A protein surface rich in lysine, arginine and glutamate poses an awkward chemical problem. Its charged groups are comfortable in water and its long side chains are mobile, so a binder has to repay the cost of both drying them and holding them still. The site considered here, a stretch of helices and adjoining loops, was such a surface. It belonged to small ribosomal subunit protein bS16 from Candidatus Gottesmanbacteria.

The target sequence was: MSAKIKLHRLGRKKREFFRIVVADEATAVGGKVVANLGYYDPLTKPPKIEINKEELKKWLSHGVQPTDAVRKLLKI

The binder was an antibody Fv, which began as: VH: QVQLQQSGPRLVRPSQTLSLTCAISGDSINSWYAIWSWIRQSPSRGLEWLGRTLLPEKGINEYAVSVKSRITVNPDTSRNQFTLQLNSVTPEDTALYYCARYSIPNKEFVASYWGQGTLVTVSS VL: QSALTQPASVSGSPGQSITISCTGTSSEIGGGNFVTWYQQHPDKAPKVLLYYVSNRLSGVSSRFSGSKSGNTASLTISGLQAEDQADYHCSSLTSNKEYVFGGGTKLTVL

A model of the two together, with the target as the first chain:
């Protein structure tokens, strides 16, 4: 089983908000996350991204791959 | 191209500190996509990873358990270099020492750039 | 003593295929996909051949291939050539974030 760095959509209609998480690829919707790395708020001006860089680099150094969405968002 | 240039003494006496420097050109020590490591090689143990600096600006380092009590990796971001300090050396620390750049997943998770190597002899 | 077990030497004739094994524990090999293979000619630093068990680094001949089964990773060199004579090292990133290496295998081309 391989984990991925993924976006988890949160919030309500009209108030999109995303957590940036490490989750097992096989554990899909509603599953446990392995780590919470930060968040992405597209509705602020400018859009706000908060990321724990230490944890992100640690998971990347373990070979955990980001999804394409995360890759584009964080420019990695 | 990324190049790693090593420097430091080649002879160290037992109980002293081994100190080597790795200067980086063609990349920044703060590169998000890179991990900077020290590796040594000896006939009796082969290749042996010693430690790395993950986030040089934050002083976040990781060390091999076998040397953790004696090792320090010191990044110097202003000089774009990092050092190895290994305390209390014995003749068993005699080896060819390399610095290396490991790439993060999207840049192939491997030590793809190596310094030229420094043979360090620990002897009275 | 190395964390990963490799044969000390292997040999083959030009044109043959050879396989070098690399065995560890589940925390070293079996539980992950971070096996890297290095080639090292005399007086040179190691060079990466394969990463993530089976991916060839850019510019590496397709004669080099890799696989993993359980706790054993394997490097296969097909169409053996004289310049393949070198030392070969496996490594892995363990669950404890340590890189570990095999003891190395000296390949002799007969």
């Amino acid at each position: 089983m391989s984990a991925k760095i993924k976006l988890h959509r949160l919030g309500r209609k009209k108030r999109e908000f995303f957590r940036i998480v490490v989750a097992d690829e096989a554990t899909a919707v509603g599953g446990k996350v392995v780590a919470n790395l930060g968040y992405y708020d597209p509705l602020t001006k400018p859009p706000k991204i908060e990321i724990n860089k230490e944890e992100l680099k640690k998971w990347l150094s373990h070979g955990v791959q980001p999804t394409d969405a995360v890759r584009k968002l964080l420019k990695i | 191209q990324v190049q790693l240039q090593q420097s430091g003494p080649r002879l160290v006496r037992p109980s002293q500190t081994l100190s080597l420097t790795c200067a980086i050109s063609g990349d920044s020590i703060n590169s998000w996509y890179a991990i900077w490591s020290w590796i040594r090689q000896s006939p009796s143990r082969g290749l042996e990873w010693l430690g790395r600096t993950l986030l040089p600006e934050k002083g976040i380092n990781e060390y091999a358990v076998s040397v953790k009590s004696r090792i320090t990796v010191n990044p110097d971001t202003s000089r774009n270099q990092f050092t190895l300090q290994l305390n209390s050396v014995t003749p068993e620390d005699t080896a060819l020492y390399y610095c290396a750049r490991y790439s993060i997943p999207n840049k192939e998770f491997v030590a793809s750039y190596w310094g030229q190597g420094t043979l360090v002899t620990v002897s009275s | 003593q190395s964390a990963l077990t490799q044969p000390a030497s292997v040999s083959g004739s030009p044109g043959q295929s050879i396989t070098i094994s690399c065995t560890g524990t589940s925390s070293e090999i079996g539980g992950g996909n971070f096996v890297t293979w290095y080639q090292q000619h005399p007086d040179k630093a190691p060079k990466v051949l394969l990463y993530y068990v089976s991916n060839r680094l850019s510019g590496v001949s397709s004669r080099f291939s890799g696989s993993k089964s359980g706790n054993t990773a394997s490097l296969t060199i097909s169409g053996l050539q004289a310049e393949d004579q070198a030392d070969y090292h496996c490594s892995s990133l363990t669950s404890n974030k340590e890189y570990v290496f095999g003891g190395g295998t000296k390949l002799t081309v007969l």

Binder residues carry the label HC for the heavy chain or LC for the light chain, and numbering runs sequentially along each chain, without an antibody numbering scheme. All structures were computed, as was every verdict on whether a mutation strengthened, weakened or preserved binding; nothing was measured. Each design was compared with the parent sequence, meaning the best one up to that point.

The first design combined HC I104F in CDR-H3 with LC K97D in CDR-L3, enlarging one hydrophobic side chain and reversing one charge. The starting antibody could not be placed reliably on the target, so neither original residue had assignable contacts. By prediction, the pair likely disfavored complex formation. The mutant's placement was also uncertain, and the loss could not be attributed to either mutation alone. Both were dropped.

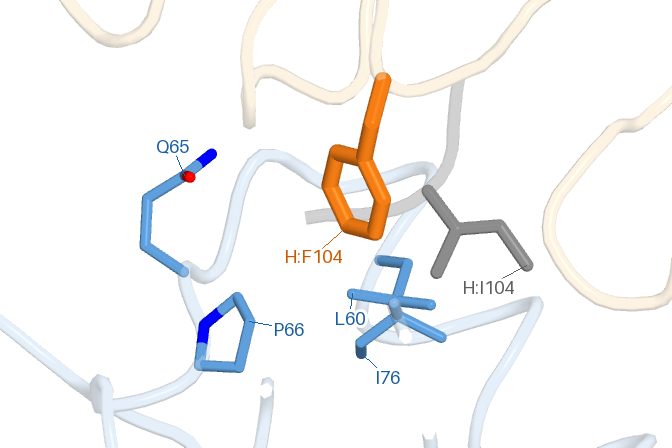
HC I104F near target L60, Q65, P66 and I76, with the parent laid onto the mutant's pose; in the close-ups, the old side chain is gray, the new one orange and target residues blue. Each close-up shows one of several predicted models, with close polar atoms joined by dashes; the text follows the consensus of the predictions, so the two can differ.

The next design paired LC K97D with HC P105E, which exchanged a conformationally restricted CDR-H3 proline for a flexible acid. The partners of the old residues were again unknown. The expectation from modelling was that this mutant should bind less avidly than the parent sequence. No dependable complex emerged to explain why, although the charge reversal at LC 97 was common to both designs so far.

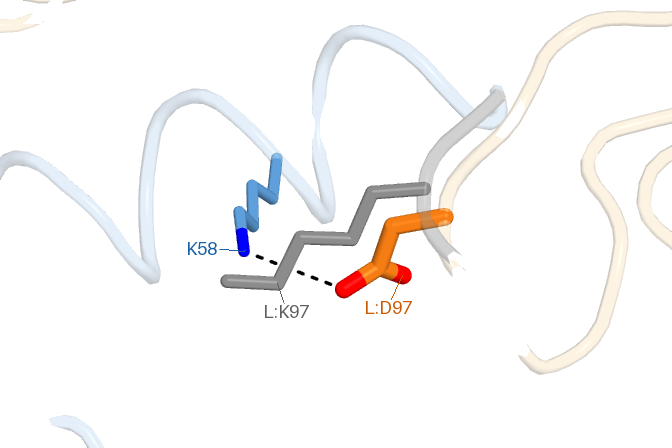
LC K97D and target K58, with the parent laid onto the mutant's pose.

LC K97E then replaced the same lysine, still without defined contacts, with a longer acid and changed nothing else. Predicted binding after this mutation was, tentatively, reduced. There was no trustworthy geometry to interpret, but the single change suggested that a negative charge suited this position poorly. An abundance of basic residues on a target does not make an acid useful everywhere on its binder.

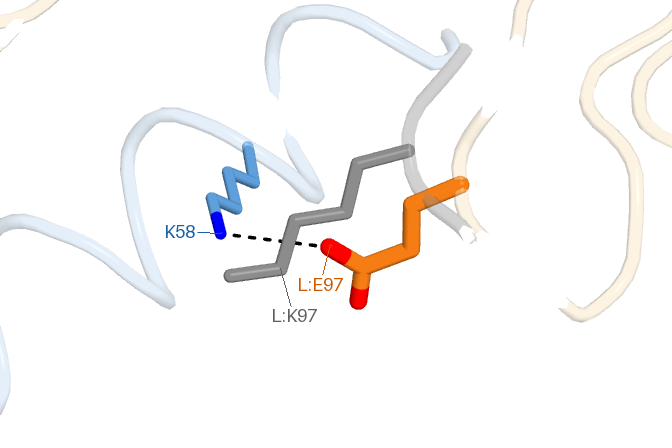
LC K97E and target K58, with the parent superposed on the mutant's pose.

HC K107F put an aromatic ring in place of a CDR-H3 lysine whose contacts were likewise undetermined. Under this mutation, computed binding was better, and the design became the parent sequence. The complex now had a credible arrangement, in which HC F107 nestled against target L60, P66, R71, L74 and I76 and made a backbone hydrogen bond to target Q65. Those leucines, the proline and the isoleucine formed a nonpolar patch with an arginine beside it. A lysine would probably have been costly to bury there, whereas a phenyl ring could cover the patch without bringing a charge.

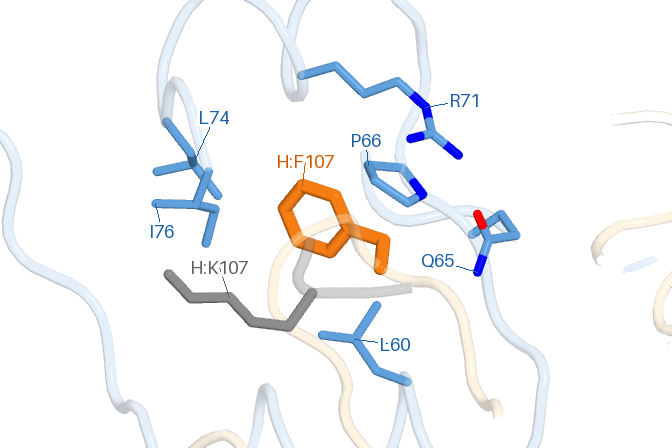
HC K107F among target L60, Q65, P66, R71, L74 and I76, with the earlier binder laid onto the new pose.

HC R52S shortened a CDR-H2 arginine that only grazed target S61 and H62. Modelled engagement of the target waned sharply, and the antibody no longer had a well-defined position. Such light contacts did not explain so large a loss. The arginine may have supported neighboring binder loops, a reminder that a residue can matter without covering much of the target.

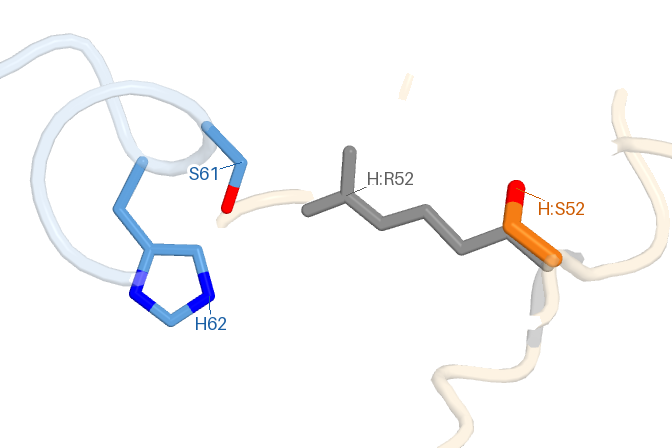
HC R52S beside target S61 and H62.

In CDR-H1, HC S31K replaced a small residue that made a backbone hydrogen bond to target K57. The predicted consequence was that binding worsened. The mutant could not be positioned with confidence, so the fate of that bond was unknown. A backbone interaction can in principle survive a side-chain change, but a long cation may have been unwelcome so near a target lysine.

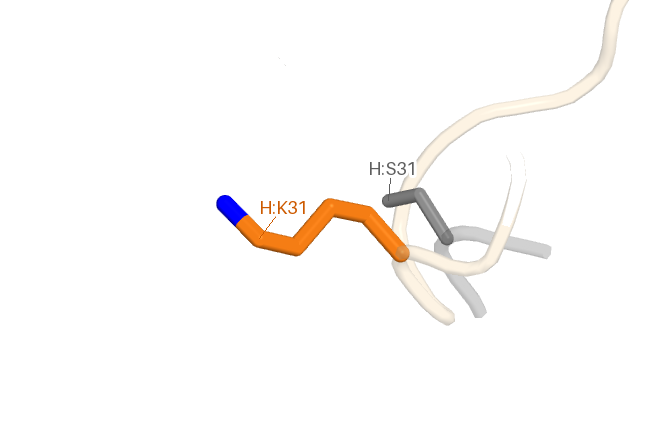
HC S31K, with no target residue close enough to be drawn.

HC L54S made a CDR-H2 leucine small and polar. That leucine had rested against target K57 and K58 and formed a backbone hydrogen bond to the former. The calculation indicated that the mutation likely disfavored complex formation, and by a wide margin. No reliable contacts remained to inspect. A lysine carries four methylene groups beneath its charge, and the leucine probably used those stems as a hydrophobic surface that serine could not cover.

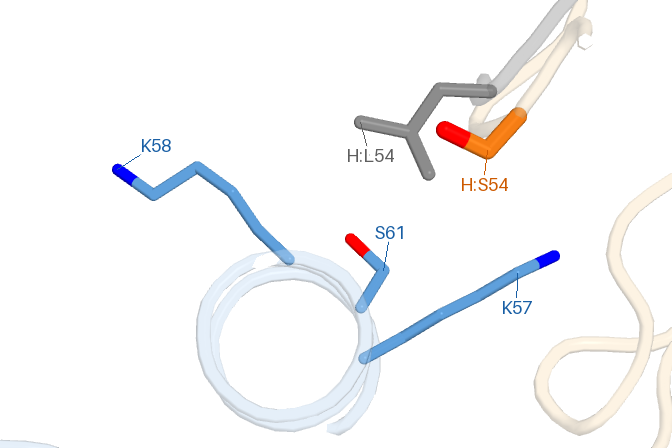
HC L54S with target K57, K58 and S61.

HC F107Y added a hydroxyl to the ring that lay against target L60, P66, R71, L74 and I76. This mutant was expected to bind less avidly than the parent sequence. The tyrosine touched only target I76, and the backbone hydrogen bond to target Q65 was gone. The patch seemingly offered the hydroxyl too little room or no suitable partner, so that even this conservative change displaced the ring.

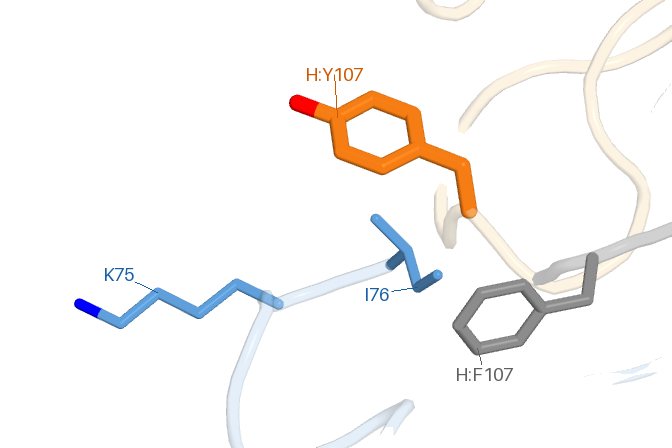
HC F107Y near target K75 and I76, with the parent laid onto the mutant's pose.

HC F107M offered the same nonpolar patch a flexible, sulfur-containing chain in place of the ring. Binding after the mutation was, as a tentative prediction, greatly reduced, and the model gave no settled placement. Hydrophobicity alone was apparently insufficient. Taken together, lysine, tyrosine and methionine suggested that this position needed a broad, rigid side chain with no polar tip.

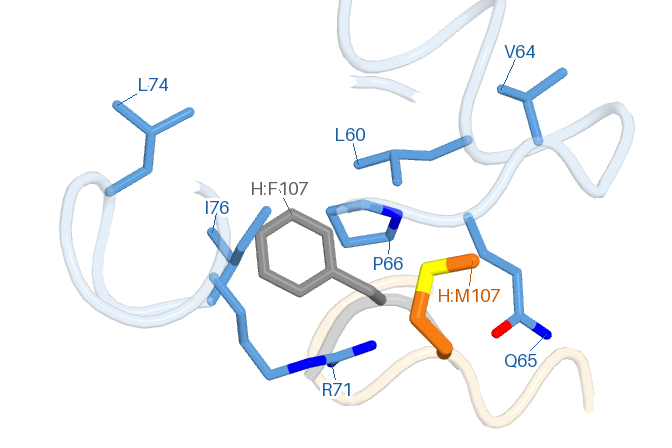
HC F107M with target L60, V64, Q65, P66, R71, L74 and I76.

HC L54T returned to the leucine lying along target K57 and K58, this time substituting a short, branched alcohol. Under this mutation, predicted binding was worse, though the penalty was less severe than with serine. The complex was again too uncertain to read. Threonine's methyl group may have supplied a little of the missing nonpolar surface, but both substitutions pointed to a need for leucine's reach and hydrocarbon character.

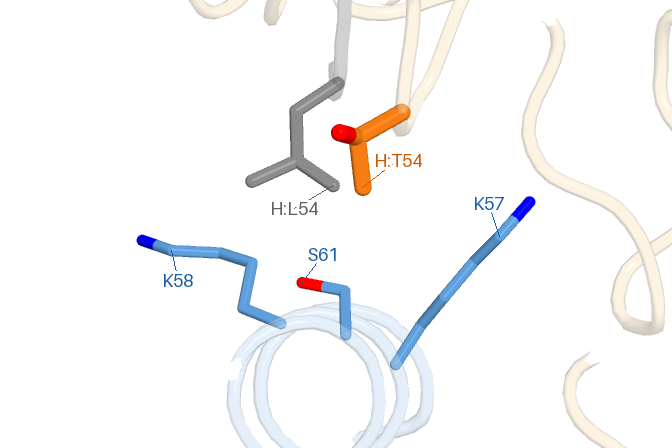
HC L54T alongside target K57, K58 and S61.

HC K58F changed the binder's own K58, in CDR-H2, which lay against target E54 and formed a salt bridge with it. Engagement by this variant waned steeply in the calculation, which yielded no convincing bound arrangement. Phenylalanine could not have replaced the ion pair, and may have shielded the carboxylate from water without compensation. The same lysine-to-phenylalanine exchange had helped at HC 107, where the surroundings were largely nonpolar.

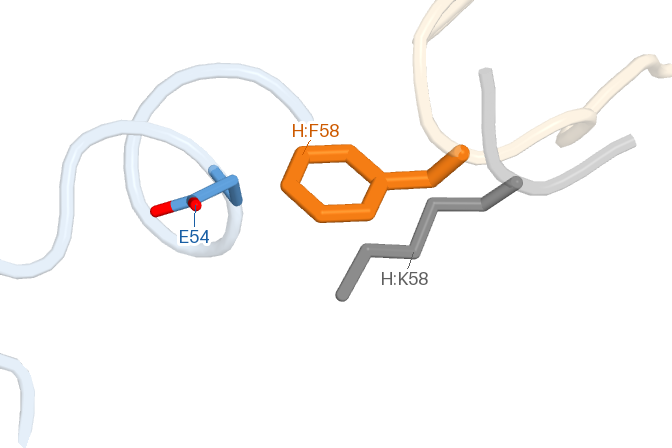
HC K58F and target E54.

HC I104E introduced an acid into CDR-H3 at an isoleucine that made only glancing contact with target L60. The computed consequence was that binding worsened greatly. The antibody's position became indeterminate, and the slight original contact could hardly account for that. A charge may have been poorly tolerated near the target leucine, or the isoleucine may have helped shape the loop that presented HC F107.

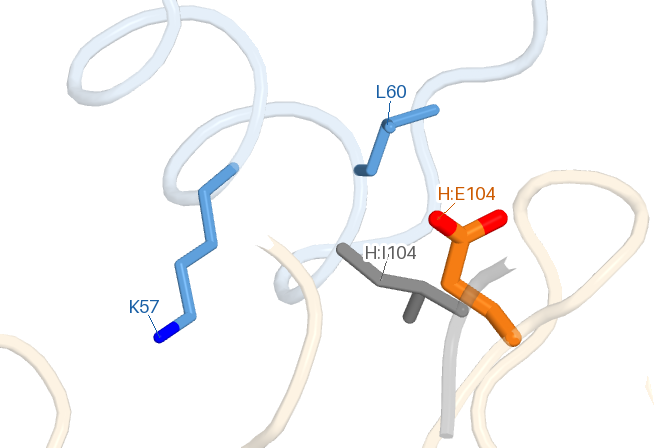
HC I104E near target K57 and L60, with the mutant laid onto the parent's pose.

HC W32D exchanged the large indole in CDR-H1, which spread across target K53, L56 and I76, for a short acid. According to the model, this likely disfavored complex formation strongly. No new contacts could be assigned with confidence. Although an aspartate near target K53 might have looked complementary, any attraction was presumably too small to replace the broad packing surface of tryptophan.

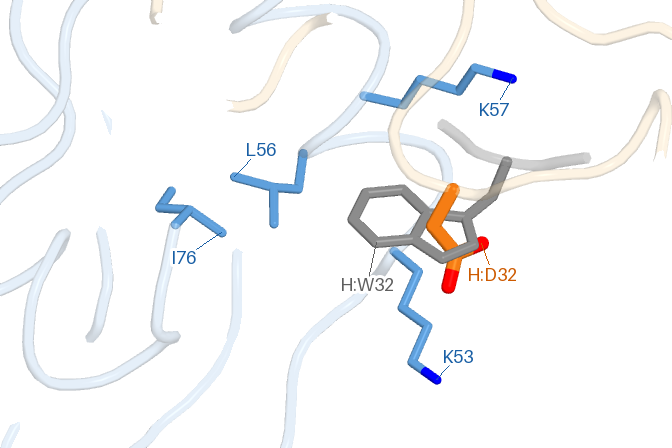
HC W32D with target K53, L56, K57 and I76.

HC P105Q and LC K97Q were introduced together. The proline had no persistent contact with the target, while the lysine leaned on target H62 and hydrogen-bonded to its backbone. The prediction was that the double mutant should bind less avidly than the parent sequence. HC Q105 found no lasting partner, and LC Q97 kept the packing but lost the hydrogen bond. Elsewhere, HC W32 gained packing and a backbone hydrogen bond with target K57, and LC Y52 bonded to target Q65. However, HC I35 left target K57, and HC F107 lost both its contact with target L60 and its backbone bond to target Q65. Loosening that phenylalanine may have outweighed the gains, though neither mutation could be singled out.

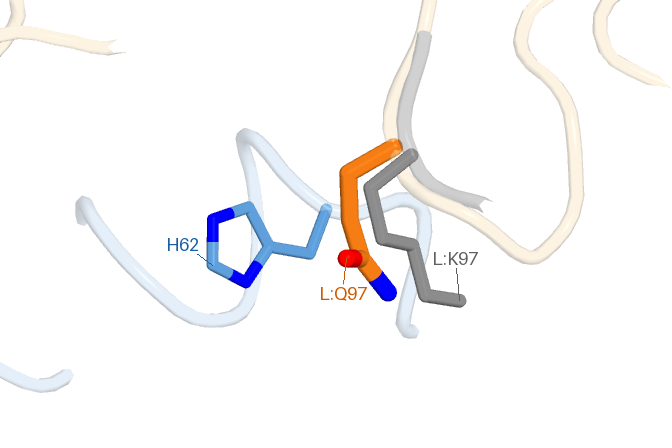
LC K97Q beside target H62.

Another design combined HC E108V with LC K97S. The CDR-H3 glutamate had no regular partner on the target, and the lysine again began with its packing and hydrogen bond at target H62. Computed binding after the two mutations was, tentatively, improved, and both entered the parent sequence. HC V108 now touched target I76, while LC S97 stayed against target H62 without the hydrogen bond.

The change also spread across the interface. HC W32 gained a backbone hydrogen bond to target K57, HC R52 bonded to the backbone of target S61, and LC N33 made a backbone bond to target Q65. Meanwhile HC S31 lost its bond to target K57, and HC W32 moved off target L56 and I76. Valine plausibly extended the nonpolar surface next to HC F107, but its contribution could not be separated from that of serine. In this combination, at least, a positive charge at LC 97 was dispensable.

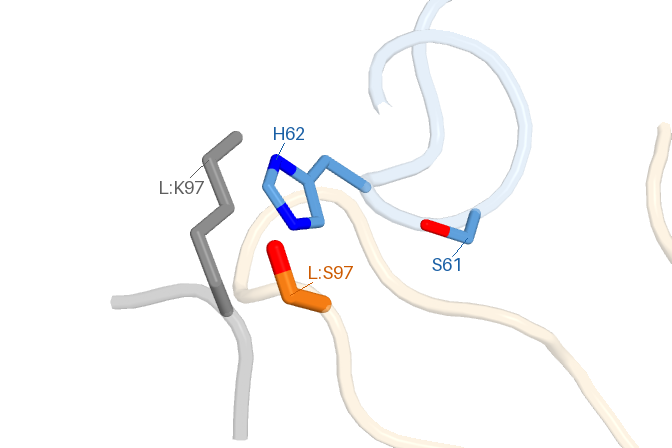
LC K97S with target S61 and H62.

HC I35L moved a methyl branch one carbon outward on a CDR-H1 residue that rested against target K57. Under this mutation, predicted binding was far better, and the design became the parent sequence. Leucine still touched target K57, but the antibody's pose shifted. HC S31 regained its backbone bond to target K57, while HC W32 returned to target L56 and hydrogen-bonded to the backbone of target K53. In exchange, packing was lost between HC L54 and target K57, HC L55 and target K58, and HC V108 and target I76. Because the two isomers have nearly the same size and hydrophobicity, the gain probably came from shape, with leucine letting CDR-H1 settle more favorably against the helix.

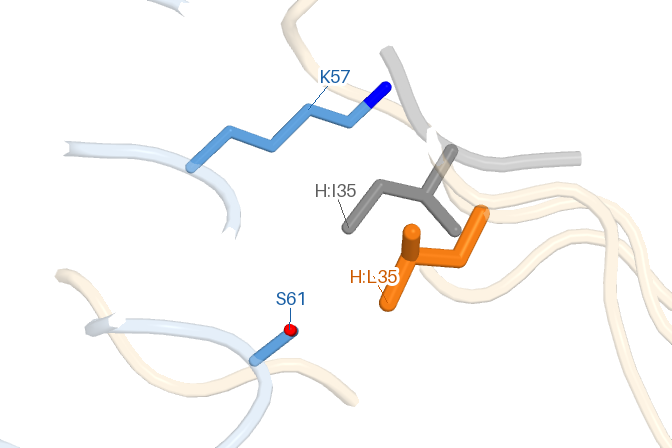
HC I35L near target K57 and S61.

HC L35R replaced that leucine, lying against target K57, with a longer, positively charged residue. Modelled engagement waned drastically, no dependable complex was obtained, and the leucine was retained. Arginine probably crowded a position sensitive to shape while also bringing like charges together.

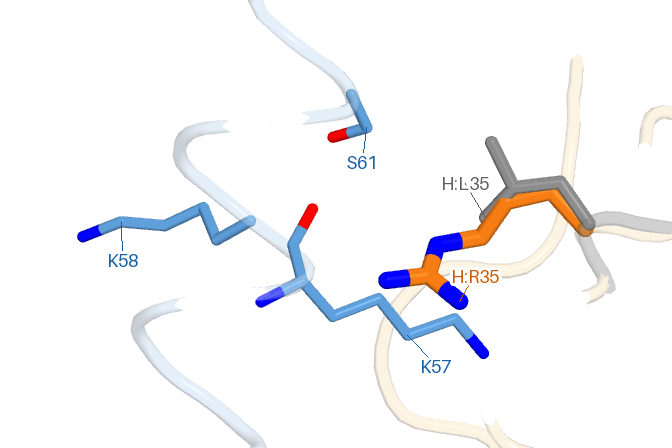
HC L35R with target K57, K58 and S61, the mutant having been laid onto the parent's pose.

The best design overall therefore carried HC I35L, HC K107F, HC E108V and LC K97S. It was predicted to bind far better than the starting antibody, and its interface was modelled with confidence.

Its sequence was: VH: QVQLQQSGPRLVRPSQTLSLTCAISGDSINSWYALWSWIRQSPSRGLEWLGRTLLPEKGINEYAVSVKSRITVNPDTSRNQFTLQLNSVTPEDTALYYCARYSIPNFVFVASYWGQGTLVTVSS VL: QSALTQPASVSGSPGQSITISCTGTSSEIGGGNFVTWYQQHPDKAPKVLLYYVSNRLSGVSSRFSGSKSGNTASLTISGLQAEDQADYHCSSLTSNSEYVFGGGTKLTVL

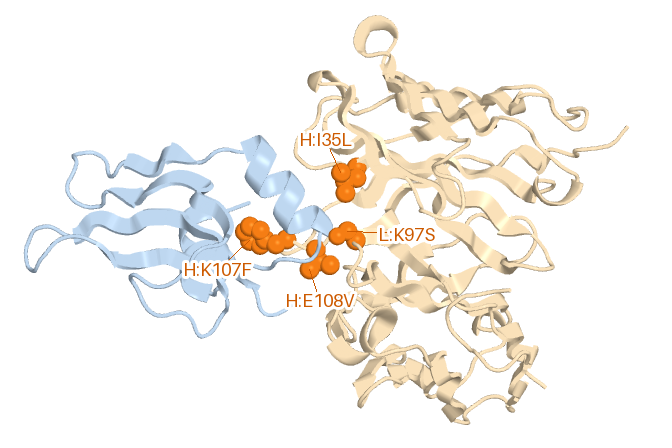
The whole final complex, with the target pale blue, the binder pale orange and the side chains that differ from the start shown as orange spheres.

The predictions favored an interface carried mainly by the heavy chain, with two aromatic anchors. Phenylalanine at HC 107 covered target L60, P66, R71, L74 and I76, and tryptophan at HC 32 spanned target K53, L56, K57, L60 and I76. Around target K57 and K58, they favored leucines at HC 35 and HC 54, together with backbone hydrogen bonds from CDR-H1 and CDR-H2 to target K57. They also favored keeping lysine at HC 58 opposite target E54, and retaining HC R52 and HC I104 despite their sparse contacts. Valine at HC 108 and serine at LC 97, the latter against target H62, were supported only as a pair.

The changes to avoid, by the same predictions, were a polar tip or a flexible chain at HC 107, small polar residues at HC 54, added positive charge at HC 31 or HC 35, acids at HC 32, HC 104 or LC 97, and loss of the salt bridge at HC 58. For all its charge, this site was best matched in the models by carefully shaped nonpolar side chains, with a charged residue placed where it had a definite partner.